# Antibody Fv design against an AlpA family phage regulatory protein

The starting design is an antibody Fv with a heavy chain (HC) and a light chain (LC), each numbered sequentially. Its target is an AlpA family phage regulatory protein from Alphaproteobacteria.

Target sequence: MPQRNNGEAPMRKLKRFNDLKADKVVGNWPQLKRLVEKHNFPPGRMLGDNTRVWFEDEVDEWLESRPLAVKRAQASGGAGGEA

Starting design: VH: QVQLVQSGAEVKKPGSSVKVSCKASGGSITLDSIGWVRQAPGQGLEWVGSVIPILDSANYARKFQGRVTITADKSSNIAYMELTSLRFEDTAVYYCARSELELDDSDFALELHHMDVWGQGTTVTVSS VL: QSALTQPPSASGSPGQSVTISCTGTYNDVDLLNSISWYQQHAGKVPKLMIFEVSKRPSGVPDRFSGSKSGNTASLTVSGLQAEDEADYYCSSISSNTGNYVFGGGTKLTVL

Modelled complex:
């Protein structure tokens, strides 16, 4: 019987673009590209020629690094934080 | 669409503890905030605390600090609220409620939203 | 004491407009930028009516509207109907702590 110990890690979960979209991490490809280029979002890995995948643990770690804020009503014009 | 179903009514003695569960279906709560709001008979809504599962962090109203623990199990999609050292004034309906966390399109902060989905409530009665 | 203050009651006749106020503390004027309003009928769970000061969720009639001015947010119910009789709570999130807060509630009576 195989030994179950710390040396046998669970399989890492993979996500595809549509999984990231369903999880509300990204809304579209241009947003994902900006995240990768400007905000250190994991770029993903190619499985073969046409399939890009992301490790769930890397996506989760990136989400954990985000600042937390409160959604606020948008100010009309340039009146932002003067509310 | 996310739905929240809570555990059943509890009758407890003063000084004991209660743990209420809030199971989500129709979506993952990992990128959400799950809050707990209580309502004593004839009284208003009172926020108890919240947990953000992806951050593995919780915050509590000052009134409950030291007596409440709010957790979430991401794999089972269940949030919990445990309240200890129960008093008669803890008699209330306890609601769980979901708030989304949304990545802002400009600065990519996780933005915390209003409570948009509510559980059915769990009546906790503290009685001798 | 809650950081959001509401009158304990309000009333109006069918067809009229009623405004319910929600006044924040001076120390956290940002609370009014994330105001939500909840309707609760007796014995029922709260229902979201307004979020982000003035936005309506799908399915909420446009006779419910929200606004703010200075340190006060307002819920206005126009064309008042019998089913509008309920308790109404304003709520917000402290940007300093991430803590939620509820006003004390307003019982709206339709005469």
């Amino acid at each position: 019987m195989p030994q179950r110990n710390n040396g046998e890690a669970p399989m890492r979960k993979l996500k595809r673009f549509n999984d990231l979209k369903a999880d509300k991490v990204v809304g579209n490809w241009p947003q994902l590209k900006r995240l990768v280029e400007k905000h250190n979002f994991p770029p993903g890995r190619m499985l073969g020629d046409n399939t890009r995948v992301w490790f769930e643990d890397e996506v989760d770690e990136w989400l954990e690094s985000r600042p937390l804020a409160v959604k606020r009503a948008q100010a009309s014009g340039g009146a932002g934080g003067e509310a | 669409q996310v739905q929240l179903v809570q555990s059943g009514a509890e009758v407890k003695k003063p000084g004991s503890s209660v743990k209420v569960s809030c199971k989500a279906s129709g979506g993952s709560i990992t990128l959400d905030s799950i809050g707990w709001v209580r309502q004593a008979p004839g009284q208003g809504l009172e926020w108890v605390g919240s947990v953000i599962p992806i951050l593995d962090s919780a915050n509590y109203a000052r009134k409950f600090q030291g007596r409440v623990t709010i957790t979430a199990d991401k794999s089972s999609n269940i949030a919990y609220m445990e309240l200890t050292s129960l008093r008669f004034e803890d008699t209330a309906v306890y609601y769980c409620a979901r708030s989304e966390l949304e990545l802002d399109d400009s600065d990519f902060a996780l933005e915390l939203h209003h409570m948009d989905v509510w559980g059915q409530g769990t009546t906790v009665t503290v009685s001798s | 004491q809650s950081a959001l203050t509401q009158p304990p009651s309000a009333s109006g006749s069918p067809g009229q407009s009623v405004t319910i106020s929600c006044t924040g503390t001076y120390n956290d004027v940002d609370l009014l930028n994330s105001i939500s309003w909840y309707q609760q009928h007796a014995g029922k769970v709260p229902k979201l009516m307004i979020f982000e000061v003035s936005k309506r969720p799908s399915g909420v009639p446009d006779r419910f509207s929200g606004s703010k001015s200075g340190n006060t947010a307002s819920l206005t119910v126009s064309g008042l109907q019998a089913e509008d009789e309920a308790d109404y709570y304003c709520s917000s999130i402290s940007s300093n702590t991430g803590n939620y807060v509820f006003g004390g509630g307003t019982k709206l009576t339709v005469l």

All structures and effects described here are computed, with each predicted complex judged at its interface, and none is measured.

HC CDR-H3 covers much of the site. Its Leu103, Asp105 and Phe108 meet the target's helices, while Leu110 and Leu112 form backbone hydrogen bonds along the target's Pro67 to Lys71. The first two HC loops lie against target Asp60, Leu63, Glu64 and Leu68, and the LC meets target Val70 to Ala73. Each step makes one substitution in the best design so far and is compared with that design.

Step 1. What LC S94D does, basically, is leave predicted binding about as it was. Ser94 in CDR-L3 only grazes target Val70, and aspartate does the same. The new charge finds no target partner, and serine stays.

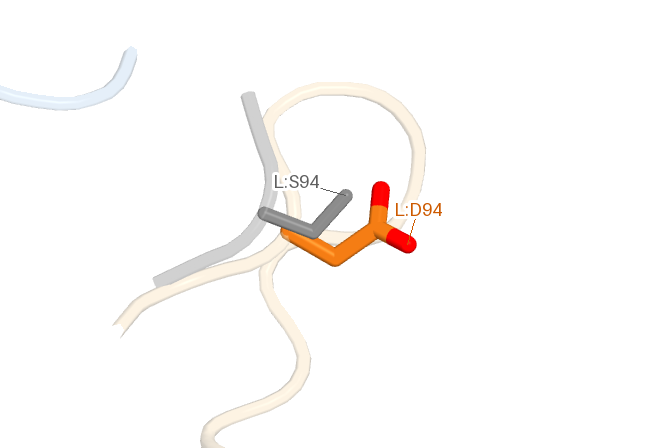
LC S94D, with no target residue near enough to draw; close-ups show the old side chain in gray, the new one in orange and target residues in blue. The close-ups each come from a single predicted structure, whose polar contacts are dashed; a bond that most other predictions lack is treated as absent in the text.

Step 2. Once LC D30G is in place, the binder is predicted to bind far more loosely. Asp30 in CDR-L1 forms a salt bridge with target Arg72, whereas glycine makes no lasting contact. LC Leu31 and Asn33 gain backbone hydrogen bonds, but HC Leu110 loses target Leu63, and HC Leu112 and His113 lose contacts with target Lys71. The aspartate may help position both chains, so its removal is felt beyond its own loop. It is kept.

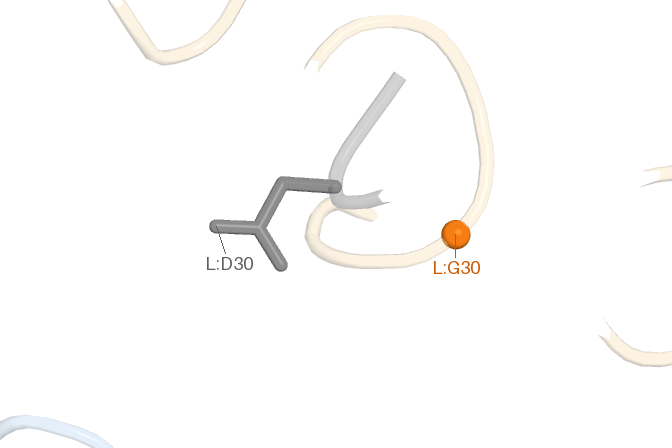
LC D30G, with the old binder laid onto the new pose and no target residue near enough to draw.

Step 3. The modelled interface after HC L110P is plausibly far less stable. Leu110 rests against target Leu63 and Arg66, and its backbone hydrogen-bonds to target Pro67 and Ala69. The proline variant cannot be placed reliably. Proline has no amide hydrogen to donate and restricts the backbone, so it probably disrupts this pairing as well as removing the leucine's packing. Leucine stays.

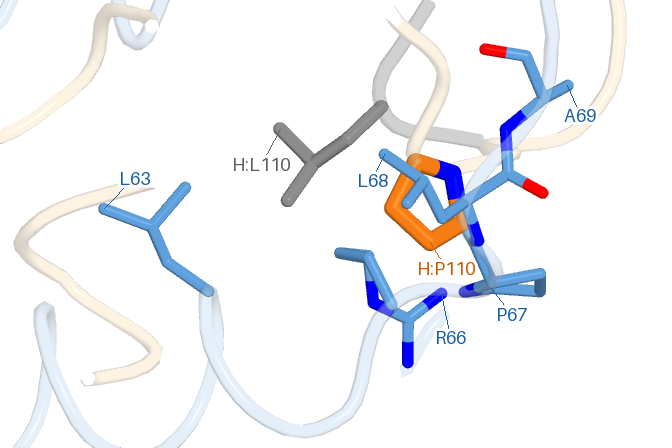
HC L110P laid onto the earlier design's pose, with target Leu63 and Arg66 to Ala69.

Step 4. HC H113F leaves predicted binding basically unchanged. His113 in CDR-H3 lies against target Lys71, and phenylalanine keeps that contact. Either flat ring seems able to cover the lysine's hydrocarbon stem. Histidine is retained.

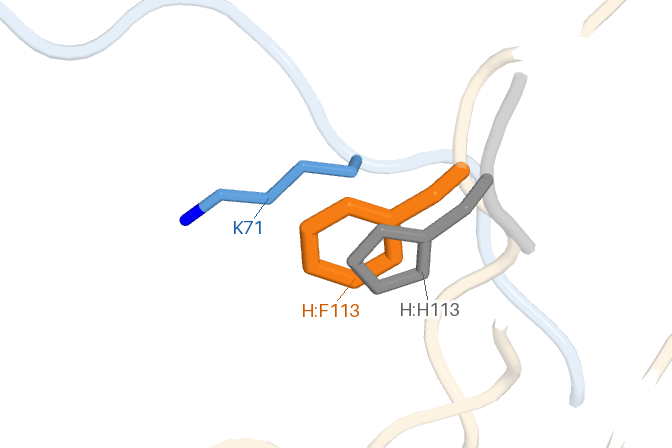
HC H113F beside target Lys71.

Step 5. With HC E111R, the binder is predicted to bind more tightly. Glu111 in CDR-H3 touches target Lys71 and forms a salt bridge with it. Arginine gives up the bridge but lies along both target Ala69 and Lys71, while LC Ser34 gains a hydrogen bond to the Lys71 backbone. Charge alone would suggest the opposite outcome, so the added packing and hydrogen bond may outweigh the ion pair. This becomes the best design so far.

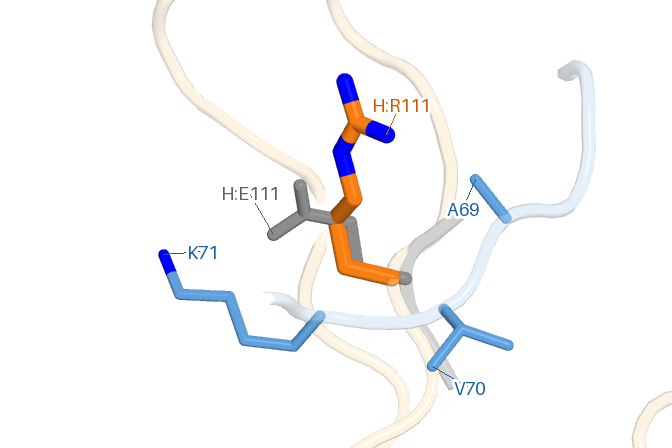
HC E111R with target Ala69, Val70 and Lys71.

Step 6. The interface after HC H113R is predicted to be much less stable. Where histidine rests on target Lys71, arginine leaves the complex without a dependable pose. Since phenylalanine was tolerated, the trouble may be the loss of a ring, or another positive charge close to that lysine and HC Arg111. Histidine stays.

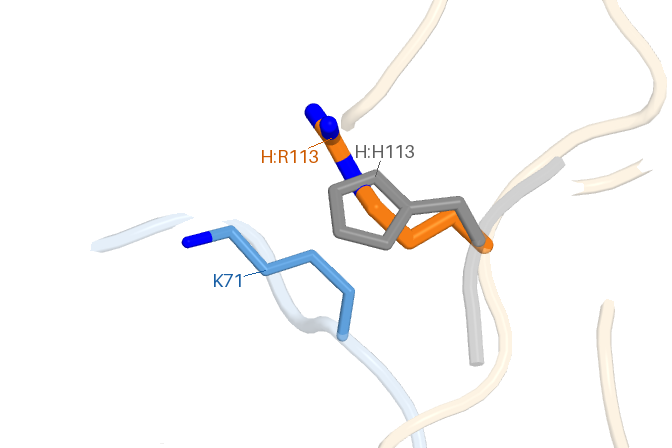
HC H113R laid onto the earlier design's pose, with target Lys71.

Step 7. HC T30I makes little difference to predicted binding. Thr30 in CDR-H1 has no persistent target contact, while isoleucine reaches target Asp23. Elsewhere, HC Glu100 gains a salt bridge with target Lys24, and HC Leu103 and Phe108 gain packing on target Val25 and Gln31, respectively. These additions bring no clear benefit, and a hydrocarbon side chain has little to offer a carboxylate. Threonine stays.

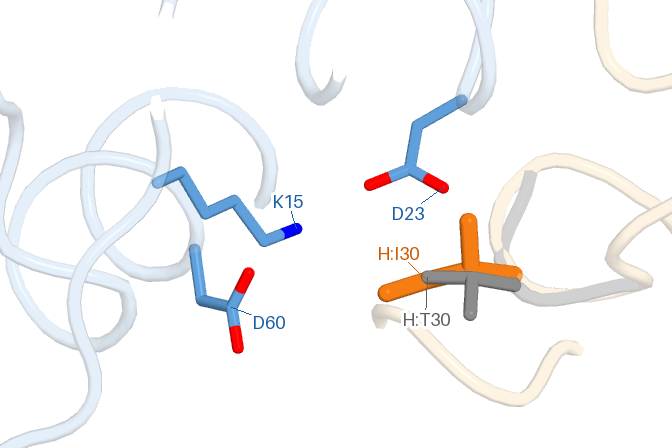
HC T30I with target Lys15, Asp23 and Asp60.

Step 8. Once LC S94D is made in the design carrying HC Arg111, the binder is expected to bind much as before. Both serine and aspartate again just brush target Val70. The bridge from HC Glu100 to target Lys24 appears here too, without evident benefit. The substitution is not carried forward.

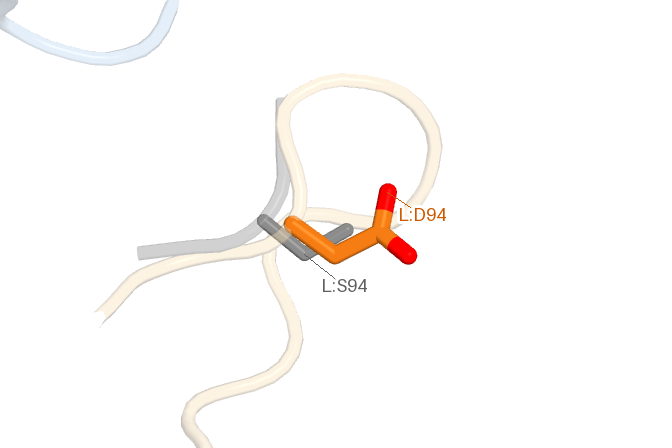
LC S94D, with no target residue within drawing range.

Step 9. The modelled interface after LC G98F is plausibly more stable. Gly98 in CDR-L3 has no regular contact, whereas phenylalanine spreads over target Leu68, Ala69 and Val70. Covering this nonpolar stretch of strand with an aromatic ring is the likely gain. HC Glu100 also bridges to target Lys24, but that accompanied unchanged outcomes earlier. LC Phe98 joins HC Arg111 in the best design so far.

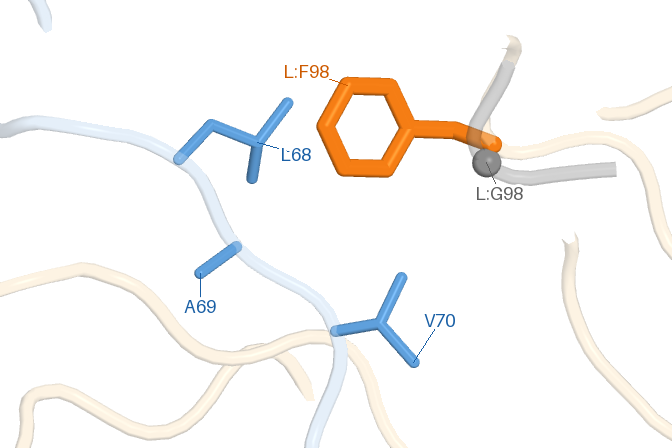
LC G98F with target Leu68, Ala69 and Val70.

Step 10. What LC N33D does is leave expected binding about the same. Asn33 in CDR-L1 lies against target Arg72 and makes a backbone hydrogen bond with target Ala73. The similarly shaped aspartate preserves both and adds no salt bridge, which suggests that shape and backbone matter more here than charge. Asparagine stays.

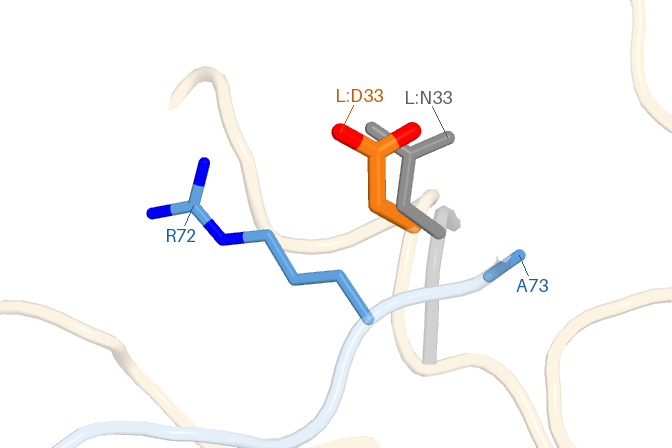
LC N33D with target Arg72 and Ala73.

Step 11. With LC I93F in place, predicted binding is far looser. Ile93 in CDR-L3 sits against target Val70, and the phenylalanine variant has no trustworthy pose. The larger, rigid ring may not fit beside a valine that LC Phe98 also covers. Isoleucine is kept.

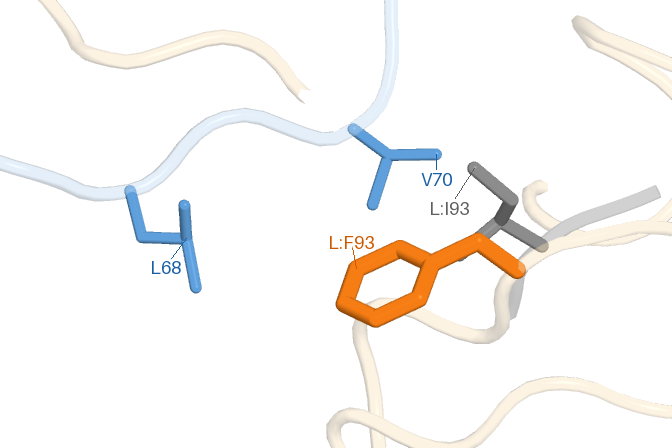
LC I93F laid onto the complex near target Leu68 and Val70.

Step 12. The interface after HC L31Q is predicted to be less stable. Leu31 in CDR-H1 touches target Leu63, as does glutamine, but a polar amide is probably a poorer match for that nonpolar surface. HC Leu55 gains contact with target Leu68, while framework HC Lys74 loses a salt bridge with target Asp60. Leucine stays.

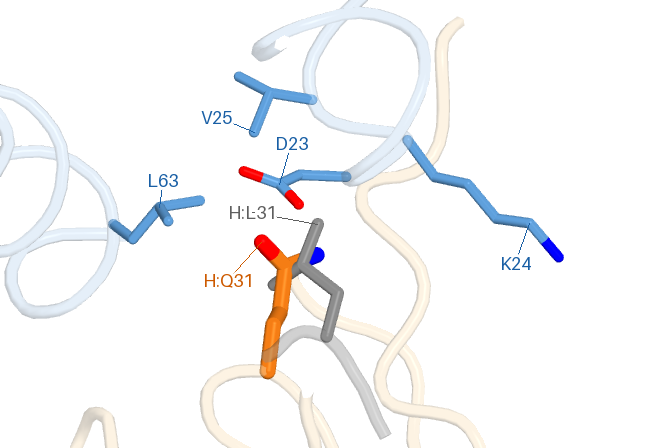
HC L31Q with target Asp23, Lys24, Val25 and Leu63.

Step 13. HC F108G boosts predicted binding. Phe108 in CDR-H3 lies against target Leu35 and His39, whereas glycine only skims target His39, Arg66 and Pro67. HC Leu103 and Asp105 now reach target Leu35, and the Asp105 backbone hydrogen-bonds to target His39. The Asp105 hydrogen bond to target Gln31 is lost, as is the HC Glu100 bridge to target Lys24. Removing the ring seems to let its neighbours settle against the helix. The substitution is carried into the best design so far.

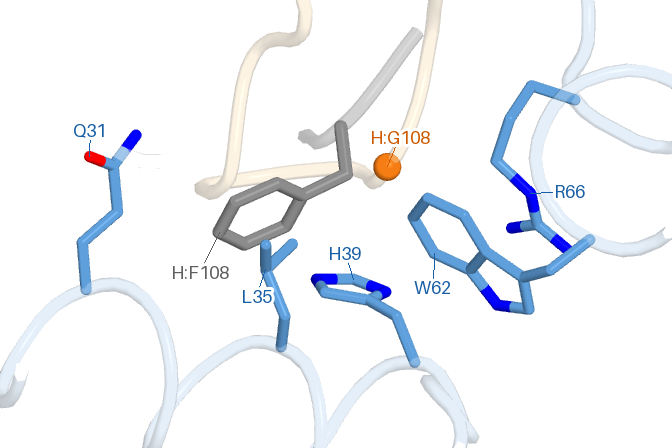
HC F108G with target Gln31, Leu35, His39, Trp62 and Arg66.

Step 14. Once HC T30R is introduced, the binder is predicted to bind about as before. Threonine at this point just reaches target Asp23. Arginine forms salt bridges with target Glu56 and Asp60, but comes close to the positive target Lys15. HC Ser28 also loses its hydrogen bond to target Asp23, and HC Lys74 its bridge to target Asp60. Gains and losses appear to cancel, and threonine stays.

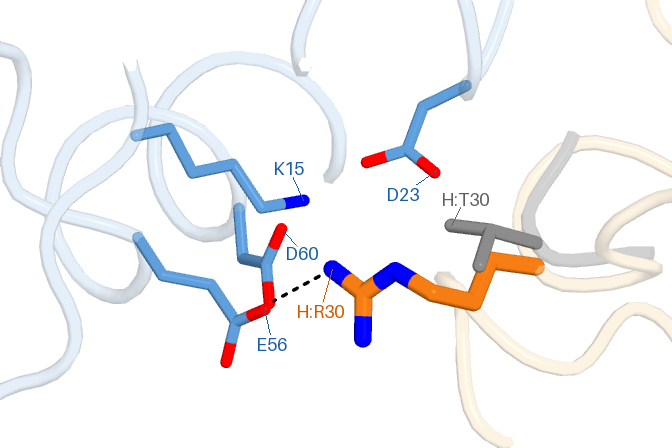
HC T30R with target Lys15, Asp23, Glu56 and Asp60.

Step 15. The modelled interface after HC D32N is plausibly as stable as before. Asp32 in CDR-H1 forms a salt bridge with target Lys24, and neutral asparagine holds no contact. HC Glu100 takes over the lysine, which may compensate. Aspartate is retained.

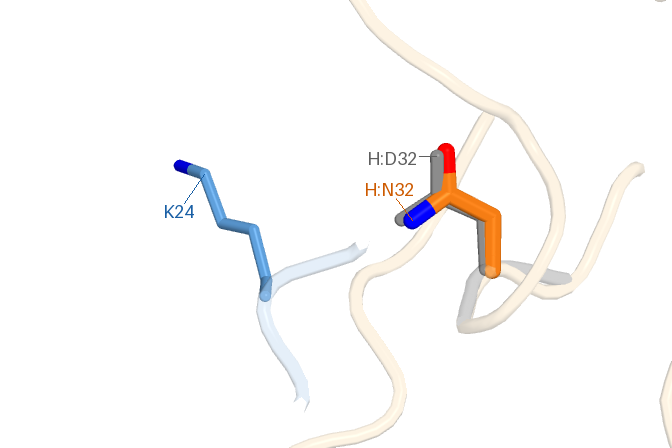
HC D32N near target Lys24.

Step 16. What HC G108A does, basically, is leave predicted binding where it was. Glycine's faint contacts give way to a methyl group against target His39 and Trp62. As alanine does about as well, the benefit over phenylalanine probably comes from small size more than from glycine's flexibility. Glycine stays.

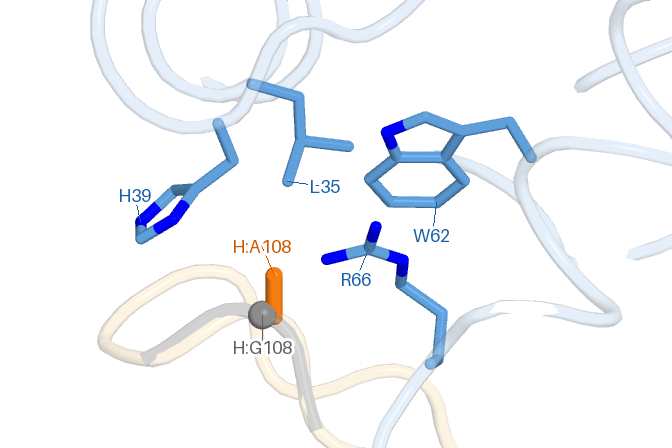
HC G108A with target Leu35, His39, Trp62 and Arg66.

The best design overall comes from step 13 and carries HC E111R, HC F108G and LC G98F. It is predicted to bind far better than the starting design, and its interface is modelled with confidence.

Final design: VH: QVQLVQSGAEVKKPGSSVKVSCKASGGSITLDSIGWVRQAPGQGLEWVGSVIPILDSANYARKFQGRVTITADKSSNIAYMELTSLRFEDTAVYYCARSELELDDSDGALRLHHMDVWGQGTTVTVSS VL: QSALTQPPSASGSPGQSVTISCTGTYNDVDLLNSISWYQQHAGKVPKLMIFEVSKRPSGVPDRFSGSKSGNTASLTVSGLQAEDEADYYCSSISSNTFNYVFGGGTKLTVL

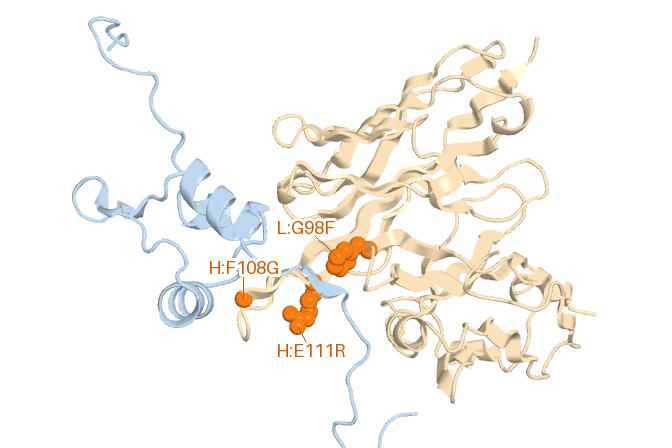
The whole final complex, with the target in pale blue, the binder in pale orange and side chains that differ from the start as orange spheres.

The predictions favor a binder that pairs with the target's Pro67 to Lys71 through the backbone of HC Leu110 and Leu112, and covers the nearby nonpolar surface. That means an aromatic ring at LC 98 over target Leu68 to Val70, isoleucine at LC 93, and leucine at HC 31 against target Leu63. Around target Lys71, they favor arginine over glutamate at HC 111, and histidine or phenylalanine at HC 113. Aspartate suits LC 30 beside target Arg72. Glycine or alanine suits HC 108, apparently leaving room for HC Leu103 and Asp105 against target Leu35.

The predictions disfavor proline at HC 110, arginine at HC 113, phenylalanine at LC 93, glycine at LC 30 and glutamine at HC 31. The substitutions tried at HC 30 and 32 and at LC 33 and 94 change little, even when they make or break a salt bridge.